Side-chain choices for a nanobody against a Pseudomonas syringae transporter

The surface this nanobody covers is a stretch of beta strands and adjoining loops on a transporter from the Pseudomonas syringae group. It offers exposed backbone for hydrogen bonding alongside nonpolar side chains.

Target sequence: MKWYPILGVFTLAIMVGANAADKVEVSNLTVTDTASGKIHYIQGTAHNVSGAPLGFVALTFKLYDSEDNVVGNALAVGQGIGTNENYKFSTGTTLEFSRVELSSIETQ

Starting nanobody: DVQLVESGGGLVQPGGSLRLSCAASGFTVSTYTLGWFRQAPGKEREFIGAILANQVNAYYAVSEKGRFTISRDNSKNTLYLQMNSLRPEDTAVYYCAAMSSVSGGFLDPSFYDYWGQGTLVTVSS

Folding the sequences together gives this model.
């Protein structure tokens, strides 16, 4: 299955679900799929580009198996992210998946 | 049949600690999003924190500032809320709740399908 780098490009149909895609830029999305064997960490950086502090950022990741069936979601949540600051997220899931996709961004 | 039963509430002095338990039956706790909420008289239910389905992270309301800890014991199918440095304003009925999905809705009580009946915590001298 092909991996596509997600360097500053969040433009597919995924933009539809989030009201905050213009407020937060996600980069360096990686999966540490070789950790202790039972937990998979979805990691990356969320950059506050909204021009104001964000009290809350929720990143929803949709997880797919090798046949592109949805097997579940994972969430990374950051709080108190100041103007132009970065939130380095690392969220661990026990679900098995072969592909991850950022599906929505919620802010407050 | 999904059931959640809270226990461990009671009267405690300011500065004290309590550990609340939420025993689950009818589902495996690790596969559900599990939240703690509280409701003081005359107020809306307030989010305290949650552990999300199939995730290892706990998320907390900003207002708690490290006083509360949520943990999950899969061998006992039980969720815990450890509360430290209790204050009179923590007086409330405490609820555990469960939903089978993962979304930003975990902060919102209306997204939770299953609720315990609550346990009263009173913080008073």
């Amino acid at each position: 299955m092909k991996w596509y780098p997600i360097l500053g490009v969040f433009t597919l149909a995924i933009m539809v679900g989030a009201n905050a895609a213009d407020k937060v830029e996600v980069s360096n999305l990686t999966v540490t799929d070789t950790a202790s064997g039972k937990i998979h960490y979805i990691q990356g950086t969320a950059h506050n580009v909204s021009g104001a502090p964000l009290g809350f950022v929720a990143l929803t990741f949709k997880l797919y198996d090798s046949e592109d069936n949805v097997v579940g979601n994972a969430l990374a949540v950051g709080q108190g992210i100041g103007t132009n600051e970065n939130y380095k997220f690392s969220t661990g899931t026990t679900l098995e998946f072969s592909r991850v996709e950022l599906s929505s961004i919620e802010t407050q | 049949d999904v059931q959640l039963v809270e226990s461990g509430g009671g009267l405690v002095q300011p500065g004290g600690s309590l550990r609340l338990s939420c025993a689950a039956s009818g589902f495996t706790v690790s596969t559900y999003t599990l939240g703690w909420f509280r409701q003081a008289p005359g107020k809306e239910r307030e989010f305290i924190g949650a552990i999300l389905a199939n995730q290892v992270n706990a998320y907390y309301a900003v207002s708690e500032k490290g006083r509360f800890t949520i943990s999950r014991d899969n061998s006992k199918n039980t969720l815990y809320l450890q509360m430290n440095s209790l204050r009179p304003e923590d007086t409330a009925v405490y609820y555990c709740a469960a939903m089978s999905s993962v979304s930003g809705g975990f902060l919102d009580p209306s997204f939770y399908d299953y609720w315990g009946q609550g346990t009263l915590v009173t913080v008073s001298s």

Both chains are numbered sequentially, without an antibody numbering scheme. Every structure here is predicted, and every effect comes from comparing computed interfaces rather than from measurement. Each variant is made from the parent, the best design so far, and judged against it.

Binder L107, in CDR3, rests against target F56. Does L107->R improve, impair or maintain binding? The prediction is that it impairs it. The variant cannot be placed reliably on the target, so no contacts explain why this parent fares better with leucine.

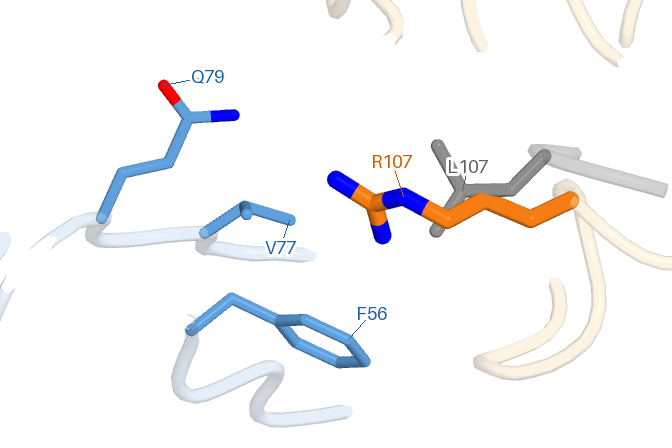
L107->R near target F56, V77 and Q79, with the old side chain gray, the new one orange and target residues blue. Throughout, dashed lines are the polar contacts of just the one model drawn; some don't hold up in repeat predictions, and the text doesn't count them.

In CDR2, binder N57 hydrogen-bonds to the backbone of target G92, while binder Y59 bonds to that of target L75 and touches V77. Does binding rise after N57->Q with Y59->M? No, predicted binding falls, and the pose is uncertain. Losing tyrosine's hydroxyl or lengthening the amide side chain could each be responsible.

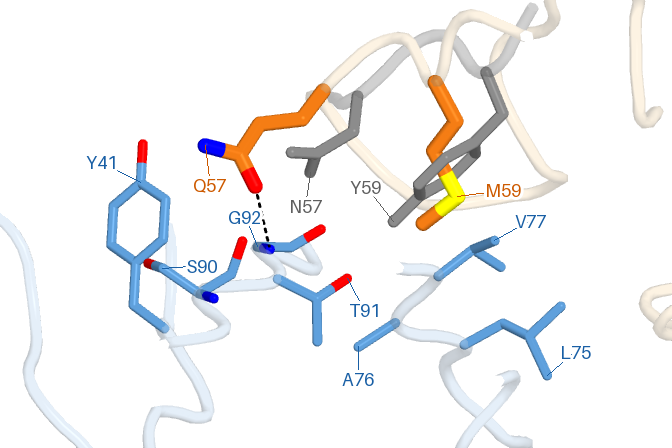
N57->Q and Y59->M near target L75, V77, S90 and G92.

Binder N54 bonds through its backbone to target T93 and T94 and lies against L95. Does N54->G damage binding? It does; modelled binding suffers, and no dependable pose emerges. Glycine retains the backbone groups, so the asparagine side chain may help position them.

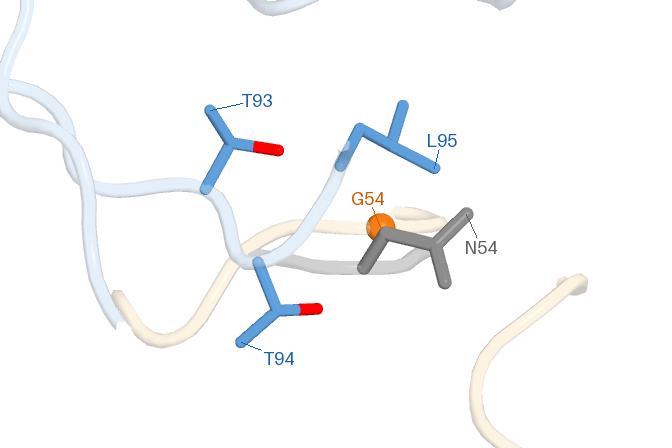
N54->G beside target T93, T94 and L95.

Binder V102 contacts target N73, A74 and L75, and its backbone bonds to N73. Does V102->Y improve on the parent? No, predicted binding declines. The placement is unresolved, but an aromatic ring may be too bulky so close to the strand.

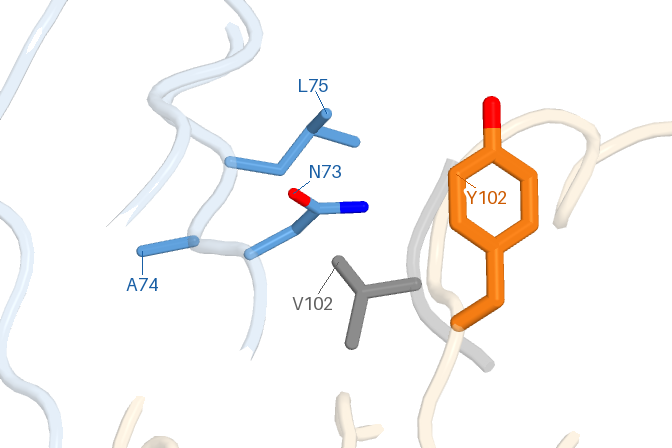
V102->Y overlaid on the parent's pose, with target N73, A74 and L75.

Binder G104 only grazes target L75 and E106. Is G104->P likely to strengthen, weaken or maintain binding? It is predicted to strengthen it greatly, and this variant becomes the parent. Proline nestles against target A58, L75 and E106, and binder Q55 gains contact with target L75. The ring probably adds nonpolar surface while stiffening CDR3.

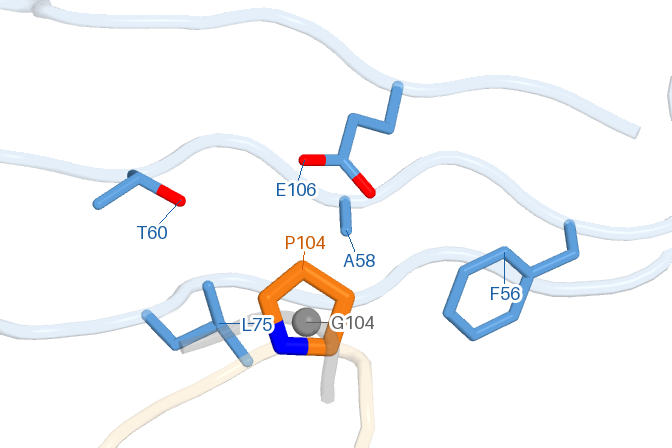
G104->P among target A58, L75 and E106.

Binder Q55 lies against target A74 and L75, bonding to T91 and the L75 backbone. Does binding rise after Q55->S? No, it is computed to fall. Serine bonds to the backbone of target G92 instead, and although binder N57 and Y59 gain contacts, binder N54 loses a bond to target T94. Serine seems too short to bridge the two strands.

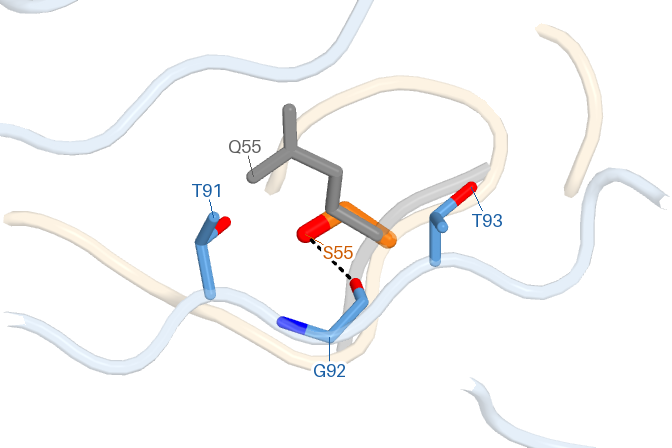
Q55->S in the variant's pose, with target T91, G92 and T93.

Binder N54 holds the target's T93 to L95 segment. Does N54->L harm binding? It does; predicted binding suffers badly, with no trustworthy pose. Leucine is close to asparagine in size, which suggests that the polar amide or its backbone preferences matter more than volume.

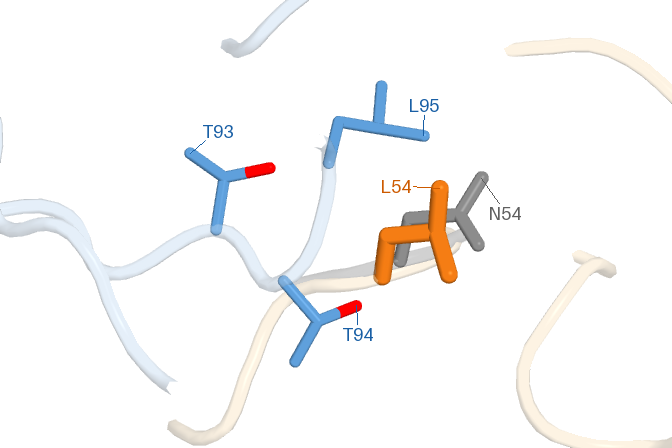
N54->L overlaid on the parent's pose, with target T93, T94 and L95.

Binder P104 meets target A58, L75 and E106. Does the P104->N variant bind better than the parent? No, modelled binding declines steeply. Asparagine hydrogen-bonds to target E106 but gives up the ring's packing, and binder V102 loses its packing against target N73. The polar bond apparently cannot replace proline's shape and rigidity.

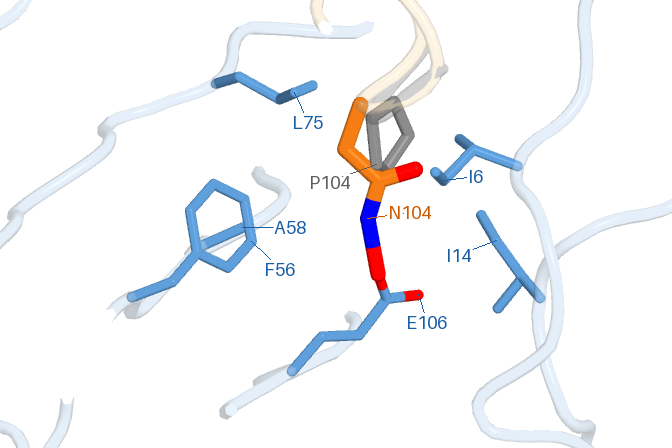
P104->N in the variant's pose, with target A58, L75 and E106.

Binder V56 sits against target I39, Y41 and G92, pairing backbone to backbone with G92. Does V56->S help, hurt or preserve binding? It is expected to hurt severely. No reliable pose results; valine's branched, nonpolar side chain probably both covers this patch and favors strand pairing.

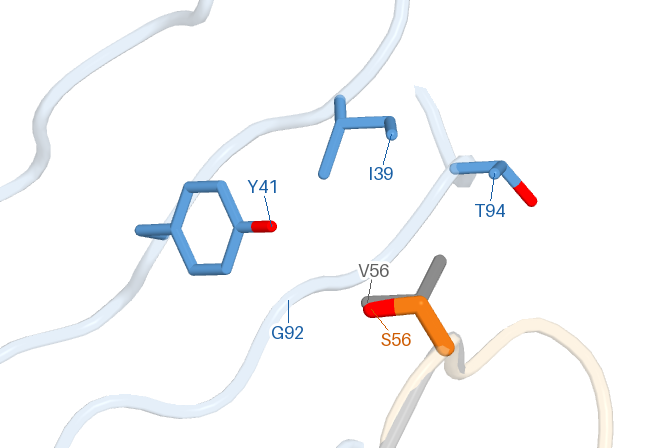
V56->S overlaid on the parent's pose, with target I39, Y41 and G92.

Binder Q55 links target T91 and the L75 backbone through hydrogen bonds. Does binding increase with Q55->F? No, predicted binding drops sharply, leaving the placement in doubt. Phenylalanine's side chain cannot form those bonds and may crowd the site.

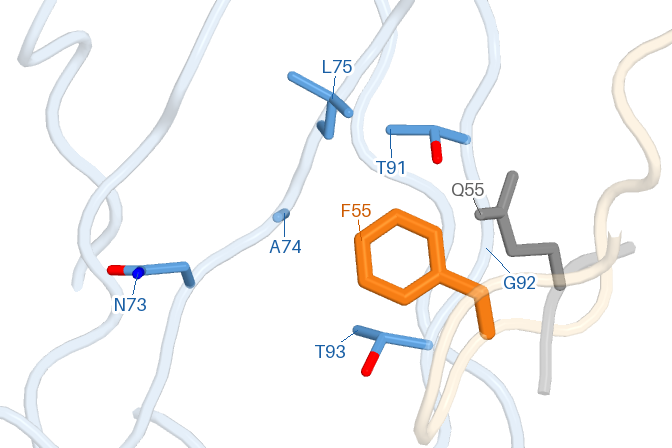
Q55->F near target A74, L75 and T91.

In this parent, binder N57 bonds to the backbone of target S90 and G92. Does N57->D damage binding? It doesn't; computed binding is about the same, and the parent is kept. Aspartate merely brushes both residues, so these bonds appear to contribute little.

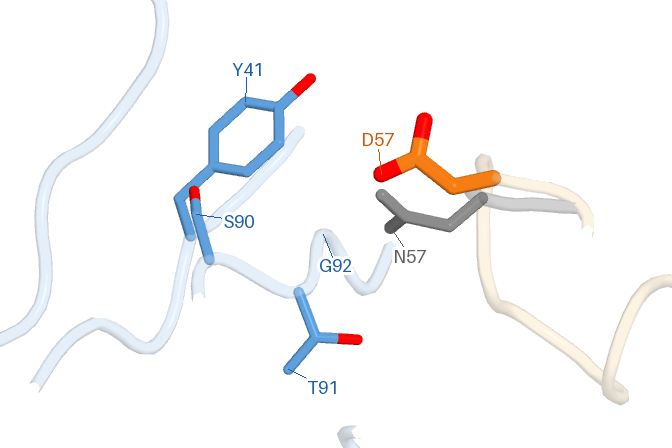
N57->D beside target S90, T91 and G92.

Binder N54 pairs its backbone with target T94 and touches L95. Is binding better with N54->I? No, it is predicted to be far worse, and the pose is unsettled. A beta-branched, nonpolar residue may resist the loop shape that asparagine allows.

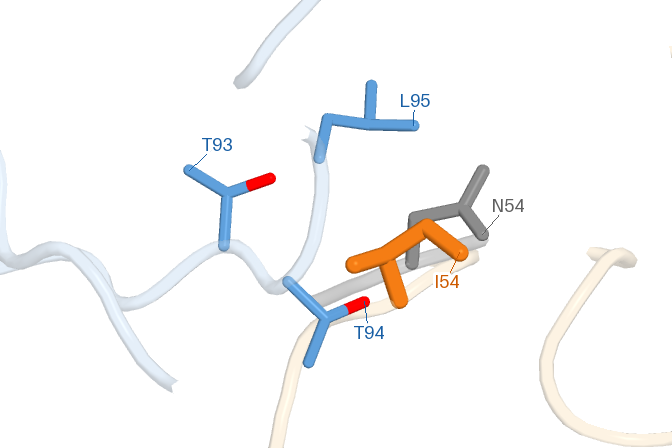
N54->I overlaid on the parent's pose, with target T93, T94 and L95.

The same binder asparagine also bonds through its backbone to target T93. Does N54->Y improve, impair or maintain binding? It greatly impairs modelled binding. Tyrosine lies against target I39, T91, G92 and T93, but the backbone bonds disappear. Broader contact seems a poor trade for that pairing.

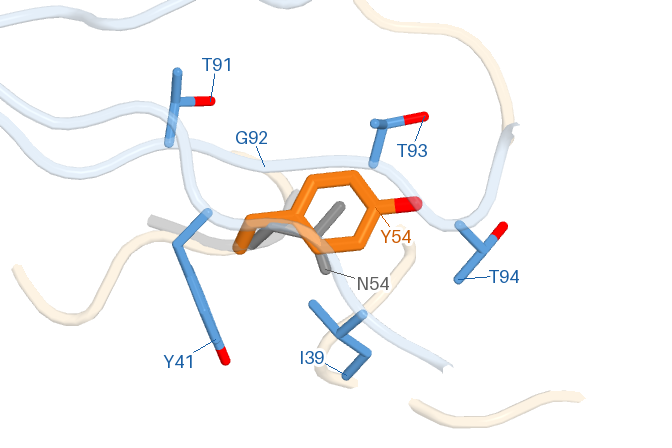
N54->Y in the variant's pose, with target I39, T91, G92 and T93.

Binder L107 touches target F56 in the current parent. Does binding rise after L107->R? Yes, predicted binding rises, and this variant becomes the parent. Arginine keeps the contact with target F56 and binder F106 joins it, though binder V102 loses its packing against target N73. This substitution was unfavorable before G104->P, so proline may hold CDR3 where arginine can lie along the aromatic ring.

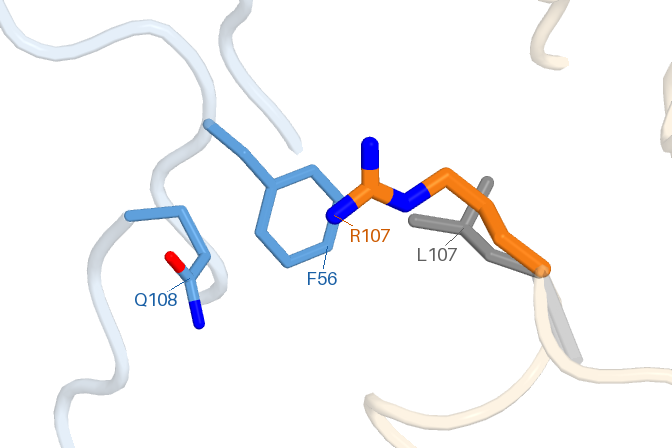
L107->R beside target F56 and Q108.

Binder L52 touches target L75, while binder G105 has no lasting contact. Do L52->I and G105->R together damage binding? They don't; predicted binding improves, and both pass into the parent. Isoleucine still meets target L75, and arginine forms a salt bridge with target E106. Binder Q55 gains target T93 and binder V102 regains target N73, while binder V102 and P104 let go of target L75, and P104 of target A58. The charge pair is a plausible cause, but neither substitution is tested alone.

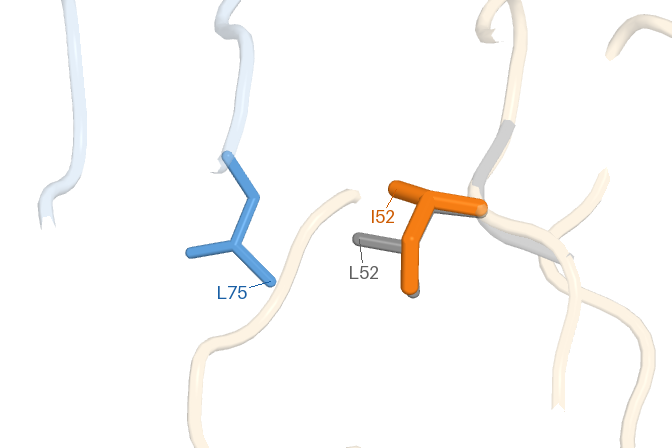
L52->I beside target L75.

Binder Y59 bonds to the backbone of target L75 and touches V77; binder R107 lies on target F56 and now bonds to Q108. Does Y59->H with R107->S improve on the parent? No, computed binding declines heavily. Histidine keeps only target V77, serine makes no sustained contact, and binder Q55, N57 and V102 also lose contacts. Both replacements may be too short, though their effects cannot be separated.

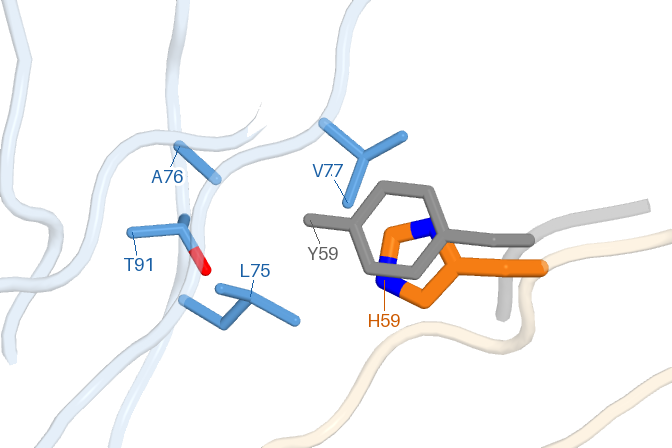
Y59->H near target L75, A76 and V77.

Binder V56 covers target I39, Y41 and G92, and binder V102 meets target N73 and A74. Does V56->S with V102->T strengthen, weaken or maintain binding? It is predicted to weaken it greatly, with no credible pose. V56->S was very harmful alone and could account for this, leaving threonine's effect unknown.

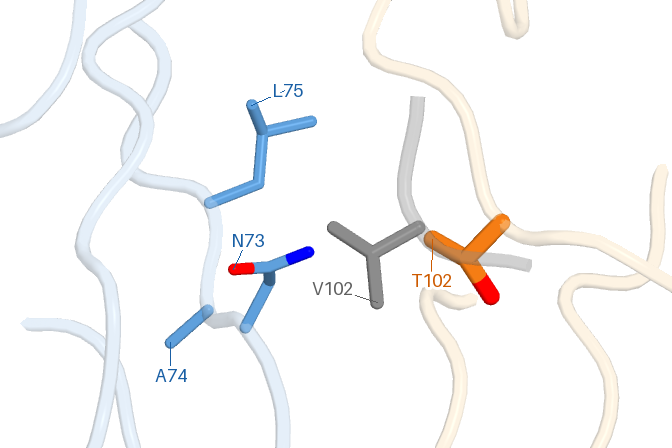
V102->T overlaid on the parent's pose, with target N73, A74 and L75.

The best design carries L52->I, G104->P, G105->R and L107->R. Its interface is modelled with confidence, and its predicted binding is far better than that of the start.

Final nanobody: DVQLVESGGGLVQPGGSLRLSCAASGFTVSTYTLGWFRQAPGKEREFIGAIIANQVNAYYAVSEKGRFTISRDNSKNTLYLQMNSLRPEDTAVYYCAAMSSVSPRFRDPSFYDYWGQGTLVTVSS

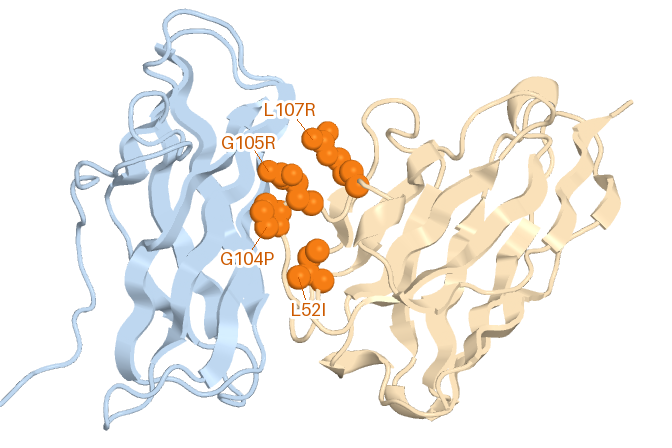
The final complex, with the target pale blue, the binder pale orange and side chains that differ from the start as orange spheres.

The predictions favor a CDR2 that pairs with the target's backbone at G92 and T94. On the binder, that means asparagine at 54, a long polar glutamine at 55 to span the strands, and nonpolar valine at 56. Position 57 accepts asparagine or aspartate. Binder I52, Y59 and F106 cover target L75 and V77, while framework Y60 and V62 meet target Q79.

In CDR3, they favor compact valine at 102, proline at 104 and, with that proline present, arginine at 107 against target F56. Arginine at 105 complements target E106, although its benefit is seen only together with I52. The binder choices to avoid are glycine or large hydrophobic residues at 54, serine or phenylalanine at 55, serine at 56, tyrosine at 102, and glycine or asparagine at 104.